# Designing an antibody Fv against a DUF3820 protein

The target is a DUF3820 family protein from Bacteroidota, possibly a single domain of it. The site spans its N-terminal stretch and helices near either end of the sequence. All structures and outcomes here come from model predictions, not experiments.

Target sequence: MDFDPREQLLKLAHAKMPFGKYEGRFLVDLPEYYVIWLKNNRLPQGLLGRQILEVYELKLNGMESILRELRSRYRKP

Starting Fv: VH: EVQLVESGGGLVKPGGSLKLSCAASGFSVGNRWMSWVRQSPEKRLEWVAEVDPGGGNKYYPDTLTGRFTISRDNAKNTLYLEMTSLRSEDTAMYYCASQLLILYYWGQGTLVTVSA VL: DIVMTQSPSSLAVSVGEKVTMSCRSSQSLLSSNGKFNYLAWFQQKPGQSPKMLIYWADLRLSGVPDRFTGSGSGTDFTLTISSVQAEDLAVYYCKQSKSGNTFGGGTKLEIK

In silico complex, binder last:
Amino acid sequence: MDFDPREQLLKLAHAKMPFGKYEGRFLVDLPEYYVIWLKNNRLPQGLLGRQILEVYELKLNGMESILRELRSRYRKP
Amino acid sequence: EVQLVESGGGLVKPGGSLKLSCAASGFSVGNRWMSWVRQSPEKRLEWVAEVDPGGGNKYYPDTLTGRFTISRDNAKNTLYLEMTSLRSEDTAMYYCASQLLILYYWGQGTLVTVSA
Amino acid sequence: DIVMTQSPSSLAVSVGEKVTMSCRSSQSLLSSNGKFNYLAWFQQKPGQSPKMLIYWADLRLSGVPDRFTGSGSGTDFTLTISSVQAEDLAVYYCKQSKSGNTFGGGTKLEIK
């Protein structure tokens, strides 16, 4: 039950797509059209689905570089 | 488009009560920490309530515990702040905030004035 | 509760000048593993809601000009604007998020 947003940011920065066309790619590096398609058609349940929605909203707000900066500055948790 | 719209503010006498609402649109509040933040006429900012996505964990500053209650109705996509035993120092603009990781989306606020 | 103290309460400078403002917490804002400071800086321009500039003491959000620099650790933090611009007219707040959420009293920056 540990949904502290402060702790989730670094986790998201290192999260990777576990399946599909872009398997192994960091979620932030998924193409926008693919993130939109997952959101609208095949949104995974659980943590992955939440992370995809977070990536979508960061991309929409022009803030996805936050994840790339954290990934380069900090090791995977 | 993501929007947060506060309502329920107004003029109330000391000792009175008010219930604020915050309607969210363009996103679901169900996975978000939600908060109320107020700004006094002197421009001091204070985080007055915070609630986790499930509604089970609520946090208040020590000075406000017992007088303010945050609650959420995820089915209506709405956040609430119930304020009781209001005092003149509670006069402020009350903002609703939704948390995306460390980022906050703020509404435009609803004014609460506590005056005799 | 963690108390946040900002200084100065206000200052006025000319465009191009360097500005430094302080934020002190009553308790250490370091995470338990010692790697993060739970300190953020917000800018509030007249008539607007506050906007985050810097998180975790020194990480600049996307779109924030590089003239804004956060520094410090533990209990003592600084926001520096290396060359003030006219659009930097605002009140600047620090906020801790280690235990609850507490804002400092703010520093009002005026442009001469």

Numbering is sequential along each chain. Binder residues are marked heavy or light, and all others belong to the target. Each candidate is made from the template, the best design so far, and compared with it.

## Candidate 1

Q: The starting Fv has no reliably modelled placement, so its contacts are unknown. With heavy L103I (CDR-H3), light Y55W (framework) and light L61R (CDR-L2), is it predicted to be a better binder?

A: No, it is predicted to be comparable, and the template stays. Heavy Ile103 lies against Glu57 and Leu58, light Trp55 against Leu9, and light Arg61 against Met63. These contacts bring no evident advantage.

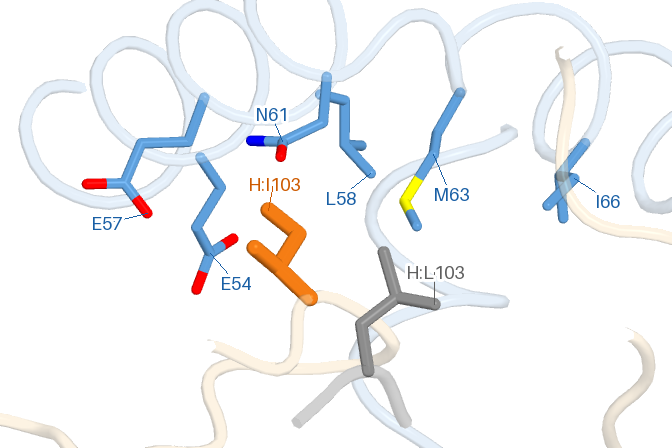
Heavy L103I near target Glu57, Leu58, Asn61 and Met63, with the old side chain gray, the new one orange and target residues blue. These views use one predicted model apiece and draw its polar contacts as dashes; the text follows the consensus of the predictions, so the two can differ.

## Candidate 2

Q: Heavy W33P (CDR-H1) and heavy L100F (CDR-H3) go into the same unplaced template. How is predicted binding affected?

A: Very positively, and this becomes the template. Heavy Phe100 rests on Glu54, Glu57 and Leu58, while heavy Pro33 makes no consistent contact. The ring plausibly covers the leucine and the glutamates' nonpolar stems, though this pair of edits cannot apportion credit.

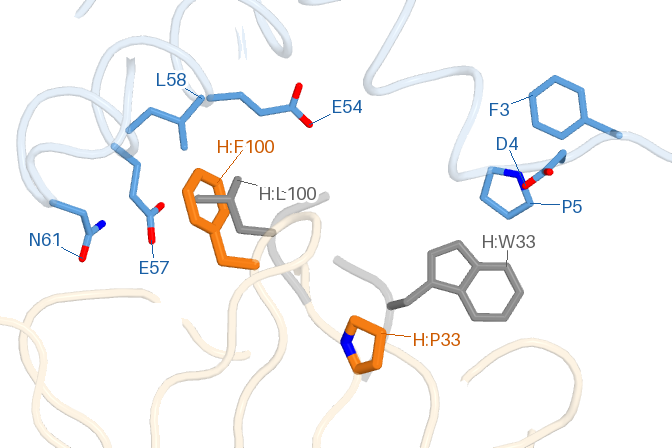
Heavy L100F and W33P with target Phe3, Asp4, Pro5, Glu54, Glu57, Leu58 and Asn61.

## Candidate 3

Q: In CDR-H3, heavy Leu101 touches Leu9, Glu54 and Leu58. In CDR-L3, light Ser97 has a backbone hydrogen bond with Arg6. Could heavy L101I with light S97R weaken the predicted interaction?

A: Yes, it likely weakens it greatly. Heavy Ile101 and Phe100 both lose Leu58, although heavy Ile102 picks it up along with Met63 and Ile66. Light Arg97 lies against Arg6 without the hydrogen bond, and light Trp56 loses Arg6 and Tyr74. Isoleucine's earlier branch or the neighboring positive charges could be responsible.

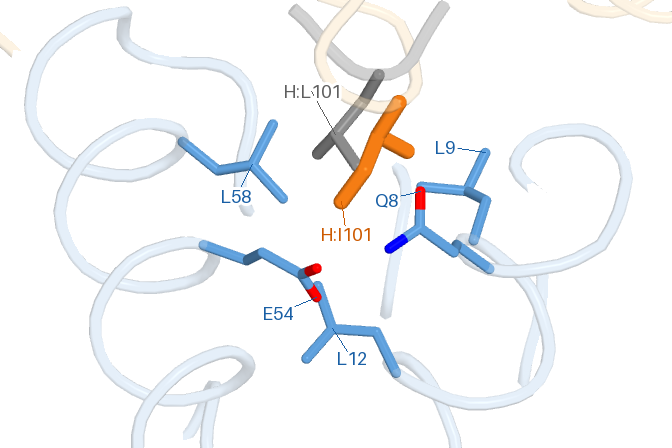
Heavy L101I with target Gln8, Leu9, Leu12, Glu54 and Leu58.

## Candidate 4

Q: Light Lys35 in CDR-L1 only grazes Tyr74. Is the light K35L variant predicted to be the better binder?

A: No, it is predicted to be comparable and is not kept. Leucine also just brushes Tyr74, so the position probably contributes little in this template.

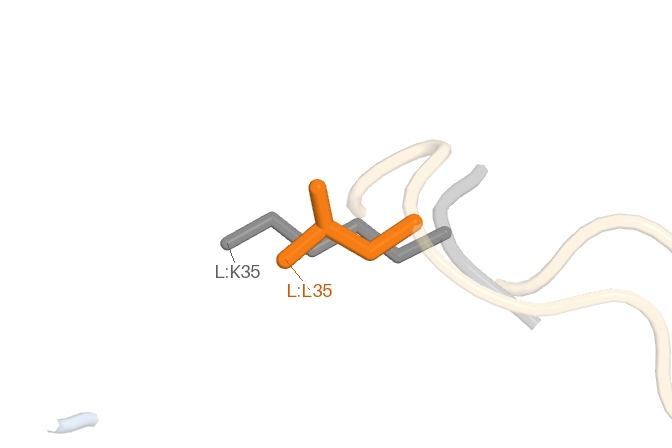
Light K35L, with no target residue close enough to draw.

## Candidate 5

Q: In CDR-L2, light Leu59 lies against Glu69 and Arg73, and light Ser62 against Met63. How do light L59K and S62F affect predicted binding?

A: Very negatively. Light Lys59 retains Glu69 but puts a positive charge near Arg73, and the light Asp58 salt bridge to Arg73 disappears. Light Phe62 meets Gly62 instead of Met63. Losing leucine's nonpolar fit, charge repulsion and the bulky ring may each contribute.

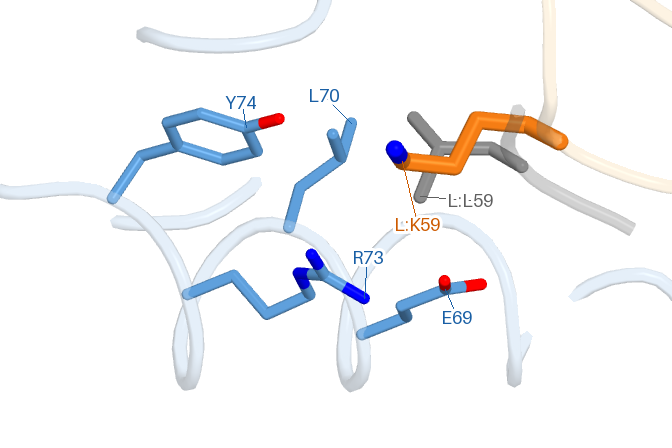
Light L59K with target Glu69, Leu70, Arg73 and Tyr74.

## Candidate 6

Q: Heavy Tyr105 in CDR-H3 lies against and hydrogen-bonds to Glu57 and Asn61. Light Tyr55 skims Ile66 and Leu70, and light Leu59 touches Glu69 and Arg73. Could heavy Y105R, light Y55T and light L59D weaken modelled binding?

A: Yes, severely. The model can no longer place the Fv reliably. Arginine and aspartate look complementary to Glu57 and Arg73, but removing two rings and a leucine probably sacrifices too much packing. No single edit can be blamed.

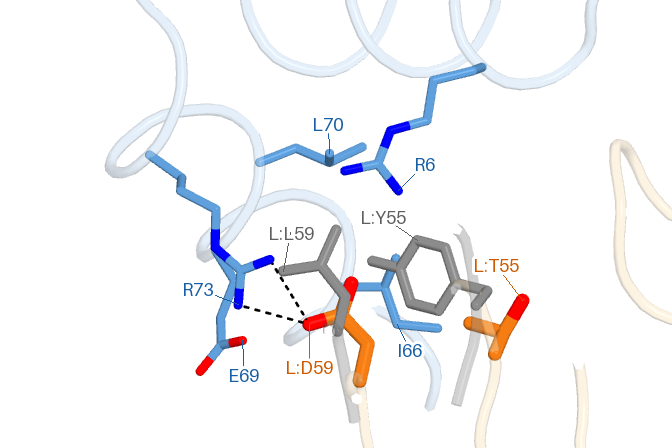
Light L59D and Y55T with target Arg6, Ile66, Glu69, Leu70 and Arg73.

## Candidate 7

Q: Heavy Arg32 in CDR-H1 forms a salt bridge with Glu57. Is heavy R32Y predicted to make a better binder?

A: No, a far worse one. The tyrosine only grazes Glu54, and light Leu59 loses Glu69. This lone edit suggests that the acidic patch needs a positive partner here.

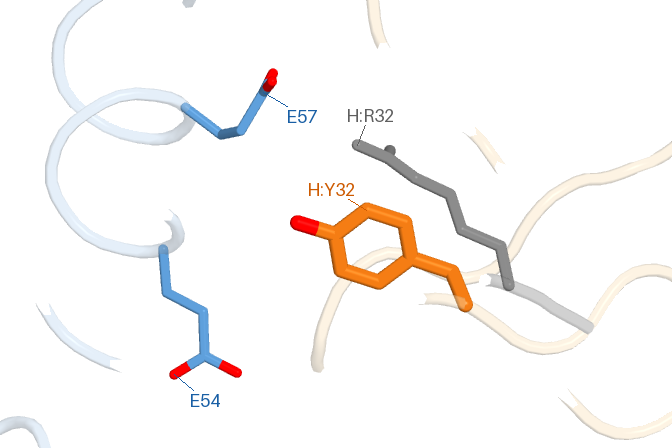
Heavy R32Y with target Glu54 and Glu57.

## Candidate 8

Q: Heavy Val29 in CDR-H1 has no persistent target contact. How does heavy V29I affect predicted binding?

A: It doesn't, really, so valine stays. Isoleucine also stays clear of the target, and its extra carbon presumably has nothing to add.

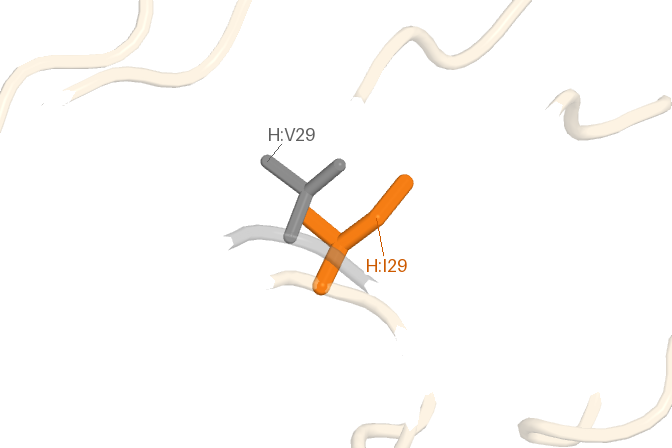
Heavy V29I, with no target residue near enough to show.

## Candidate 9

Q: Light Tyr38 in CDR-L1 hydrogen-bonds to Asp4 and leans on Arg6. Could light Y38D weaken the predicted interaction?

A: Unlikely; it should strengthen it, and this becomes the template. Light Asp38 forms a salt bridge with Arg6. Light Lys35 now pairs with Glu7 and light Phe36 meets Arg6 and Glu7, while light Ser97 loses its backbone bond to Arg6. Giving Arg6 an acidic partner seems to outweigh the losses.

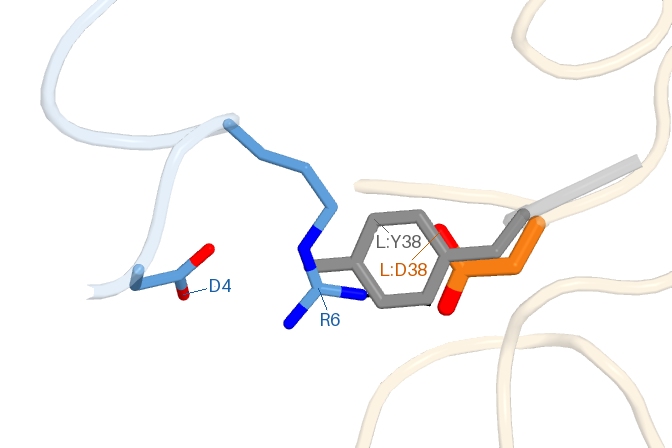
Light Y38D with target Asp4 and Arg6.

## Candidate 10

Q: Light Asn33 in CDR-L1 hydrogen-bonds to Glu7. Is the light N33D variant predicted to bind better?

A: No, about equally, and the template stands. The hydrogen bond gives way to a negative charge close to Glu7. The contacts do not explain why this is tolerated.

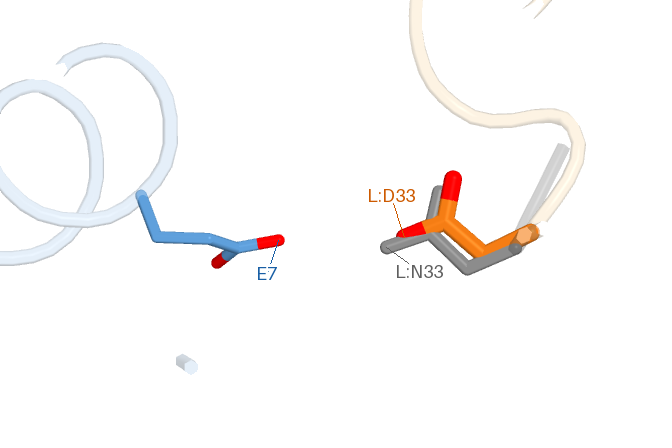
Light N33D with target Glu7.

## Candidate 11

Q: Light Leu59 rests on Arg73, while light Ser62 touches Met63 and hydrogen-bonds to Ser65. How is predicted binding affected by light L59D and S62D?

A: It suffers badly. Light Asp59 gains a salt bridge to Arg73 and a hydrogen bond to Tyr74. Light Asp62 keeps the Ser65 bond but loses Met63, and heavy Tyr105 loses its bond to Glu57. Either charge at light 59 has now accompanied a loss, suggesting that nonpolar packing matters more, although other edits were always present.

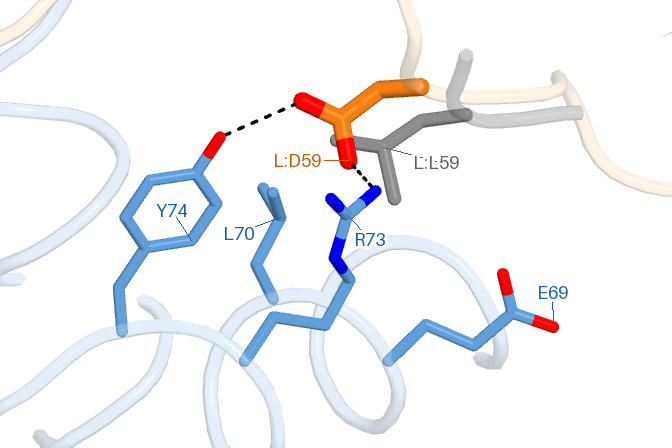
Light L59D with target Glu69, Leu70, Arg73 and Tyr74.

## Candidate 12

Q: In CDR-L1, light Ser31 brushes Arg6, light Phe36 touches Arg6, Glu7 and Leu10, and light Asp38 pairs with Arg6. Could light S31T, F36V and D38Y weaken modelled binding?

A: Yes, they likely weaken it. Light Thr31 makes no lasting contact, light Val36 touches Tyr74 instead, and light Tyr38 leans on Arg6. Light Ser97 regains its Arg6 bond, but light Asn33 and Lys35 lose their bonds to Glu7. Removing both the ring and Arg6's acidic partner is a plausible cause.

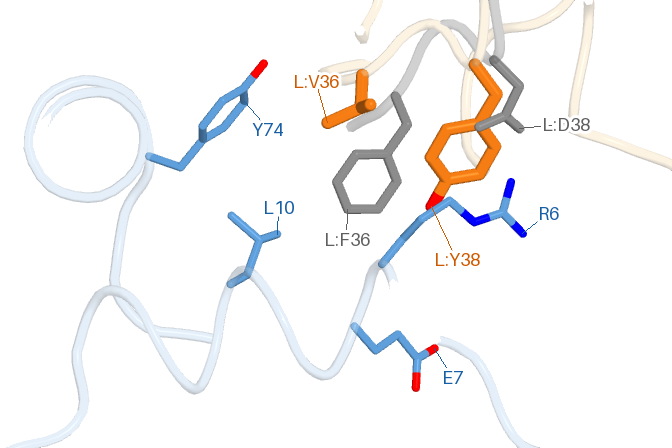
Light F36V and D38Y with target Arg6, Glu7, Leu10 and Tyr74.

## Candidate 13

Q: Light Asn33 hydrogen-bonds to Glu7, light Lys35 pairs with Glu7 and has a backbone bond with Tyr74, and light Asp38 pairs with Arg6. Do light N33D, K35L and D38Y together give a better predicted binder?

A: Yes, it is predicted better and becomes the template. Light Asp33 takes over the Arg6 salt bridge, light Tyr38 hydrogen-bonds to Asp4 again, and light Leu35 skims Tyr74. Heavy Pro33 and Gln99 now reach Phe3, and heavy Leu101 reaches Gln8. Light N33D and K35L were each neutral in earlier settings, so the gain probably depends on the combination, which satisfies Arg6 and Asp4 together.

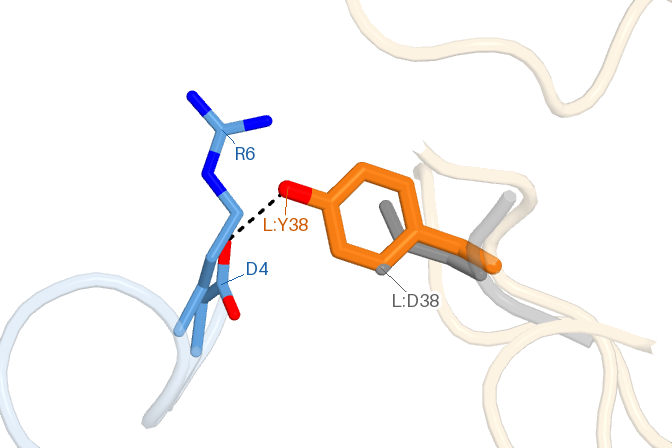
Light D38Y with target Asp4 and Arg6.

## Candidate 14

Q: Light Trp56 in CDR-L2 contacts Arg6, Leu9, Leu70 and Tyr74. How does light W56A affect predicted binding?

A: Very negatively. Alanine holds none of these contacts, and the hydrogen bonds from light Ser31 to Arg6 and light Tyr38 to Asp4 vanish too. Light Leu35 gains contact with Tyr74 without making up the loss. The broad indole ring apparently anchors the Fv across both helices.

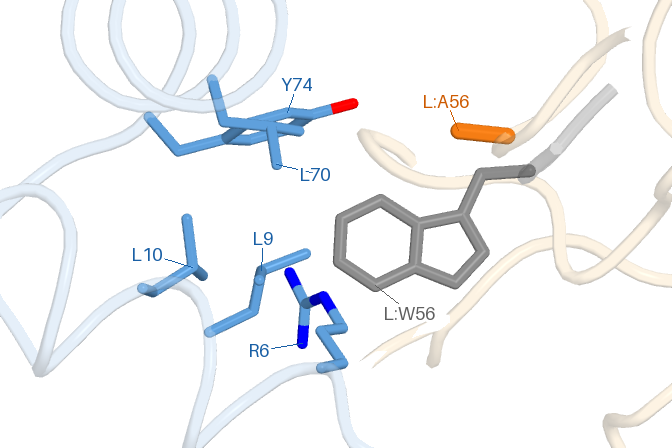
Light W56A with target Arg6, Leu9, Leu10, Leu70 and Tyr74.

## Candidate 15

Q: Heavy Tyr105 covers and hydrogen-bonds to Glu57 and Asn61, while light Ser97 grazes Asp2. Could heavy Y105Q with light S97H weaken the predicted interaction?

A: Yes, greatly. Heavy Gln105 scarcely reaches either partner, and light His97 lies against Asp2. Light Tyr55, Leu59 and Leu61 lose Leu70, Arg73 and Met63 respectively. Glutamine probably lacks tyrosine's reach and flat surface, though the histidine may share the blame.

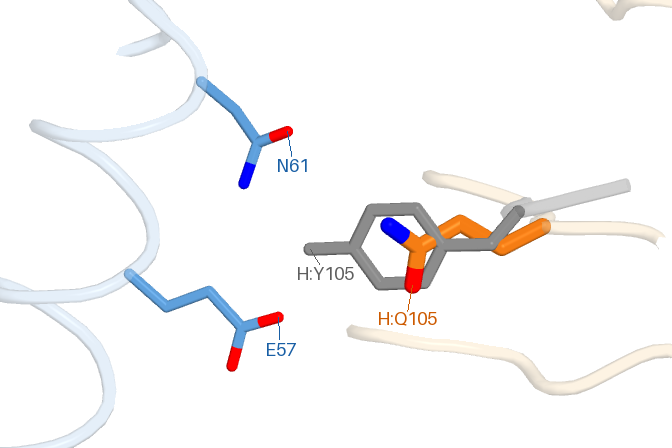
Heavy Y105Q with target Glu57 and Asn61.

## Candidate 16

Q: Heavy Phe100 rests on Glu54, Glu57 and Leu58. Is heavy F100L, which restores the starting residue, predicted to bind better?

A: No, far worse, and the Fv loses its reliable placement. With heavy Pro33 still present, this isolates the phenylalanine's importance. Leucine is also hydrophobic, so the ring's size and shape likely matter.

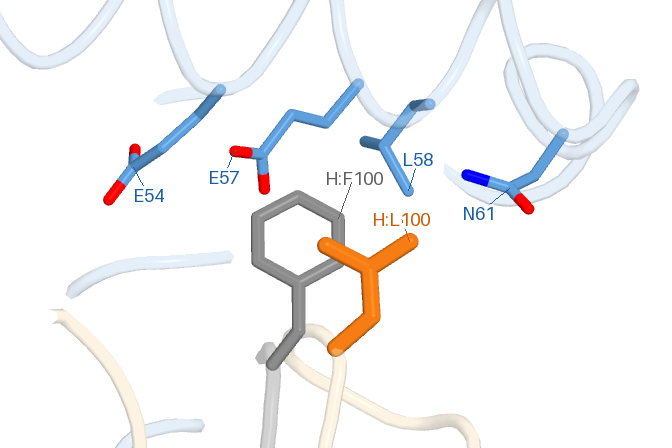
Heavy F100L with target Glu54, Glu57, Leu58 and Asn61.

## Candidate 17

Q: Light Tyr55 touches Leu70, light Ser62 contacts Met63 and hydrogen-bonds to Ser65, and light Gly100 in CDR-L3 brushes Asp2. How do light Y55H, S62N and G100A affect predicted binding?

A: It falls sharply. Light His55 has no stable contact, light Asn62 trades Ser65 for backbone bonds to Asn61 and Gly62, and light Ala100 still only brushes Asp2. Heavy Gln99 loses Phe3, heavy Tyr105 loses packing against Asn61, and light Leu59 moves from Arg73 to Ile66. The edits at light 55 and 62 are the likelier causes, though neither is isolated.

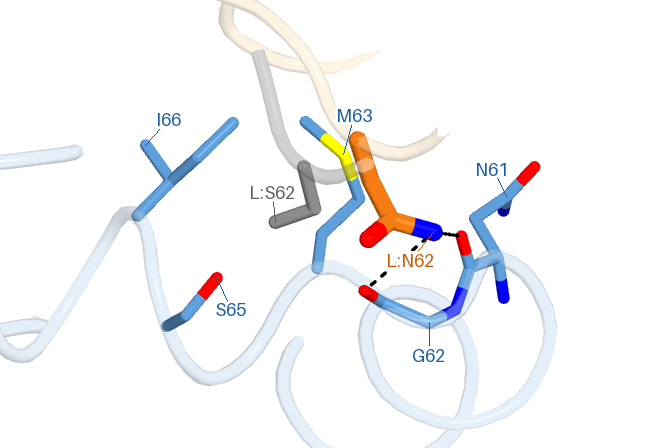
Light S62N with target Asn61, Gly62, Met63, Ser65 and Ile66.

## Candidate 18

Q: Light Gly100 sits at the fringe of Asp2. Could light G100Q weaken modelled binding?

A: Unlikely; it should stay similar, and the template is retained. Glutamine skims Met1 and Asp2. Light Lys98 gains a backbone bond to Met1 and heavy Tyr59 meets Asp2, but heavy Glu50 brings a like charge near Asp2. These effects may cancel.

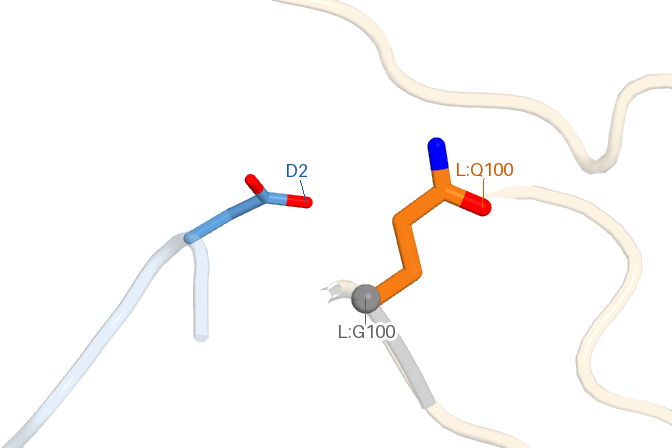
Light G100Q with target Asp2.

## The best design

Candidate 13 is the best overall, with a confidently modelled interface and far better predicted binding than the start. It carries heavy W33P and L100F and light N33D and K35L, with light Tyr38 restored.

Final Fv: VH: EVQLVESGGGLVKPGGSLKLSCAASGFSVGNRPMSWVRQSPEKRLEWVAEVDPGGGNKYYPDTLTGRFTISRDNAKNTLYLEMTSLRSEDTAMYYCASQFLILYYWGQGTLVTVSA VL: DIVMTQSPSSLAVSVGEKVTMSCRSSQSLLSSDGLFNYLAWFQQKPGQSPKMLIYWADLRLSGVPDRFTGSGSGTDFTLTISSVQAEDLAVYYCKQSKSGNTFGGGTKLEIK

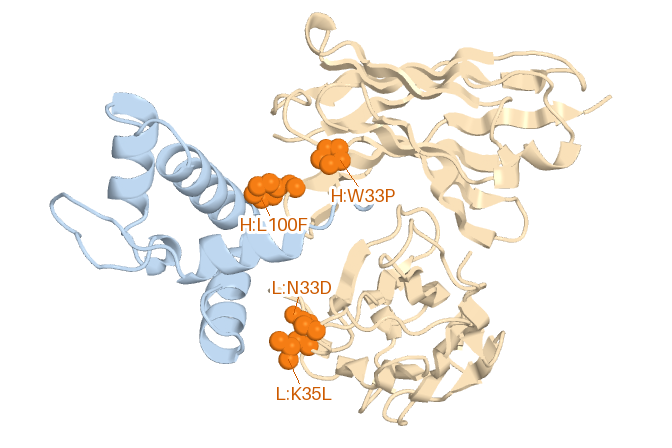
The final complex, with the target pale blue, the binder pale orange and side chains that differ from the start as orange spheres.

## What this target wants

The predictions favor two aromatic anchors: heavy Phe100 on Glu54, Glu57 and Leu58, and light Trp56 among Arg6, Leu9, Leu70 and Tyr74. They also favor a positive partner for Glu57 at heavy 32. Single edits support all three. Arg6 appears to want an acid in CDR-L1, with the best result pairing light Asp33 with light Tyr38 beside Asp4.

With less certainty, since their edits came in groups, the predictions favor leucine at heavy 101 and light 59, tyrosine at heavy 105 and light 55, phenylalanine at light 36, and a small serine at light 62.

They argue against shrinking the aromatic anchors, removing heavy Arg32, or trading nonpolar packing for charge in CDR-L2, even when a salt bridge results. The edits tried at heavy 29 and light 100, off the interface or at its rim, offer no predicted gain.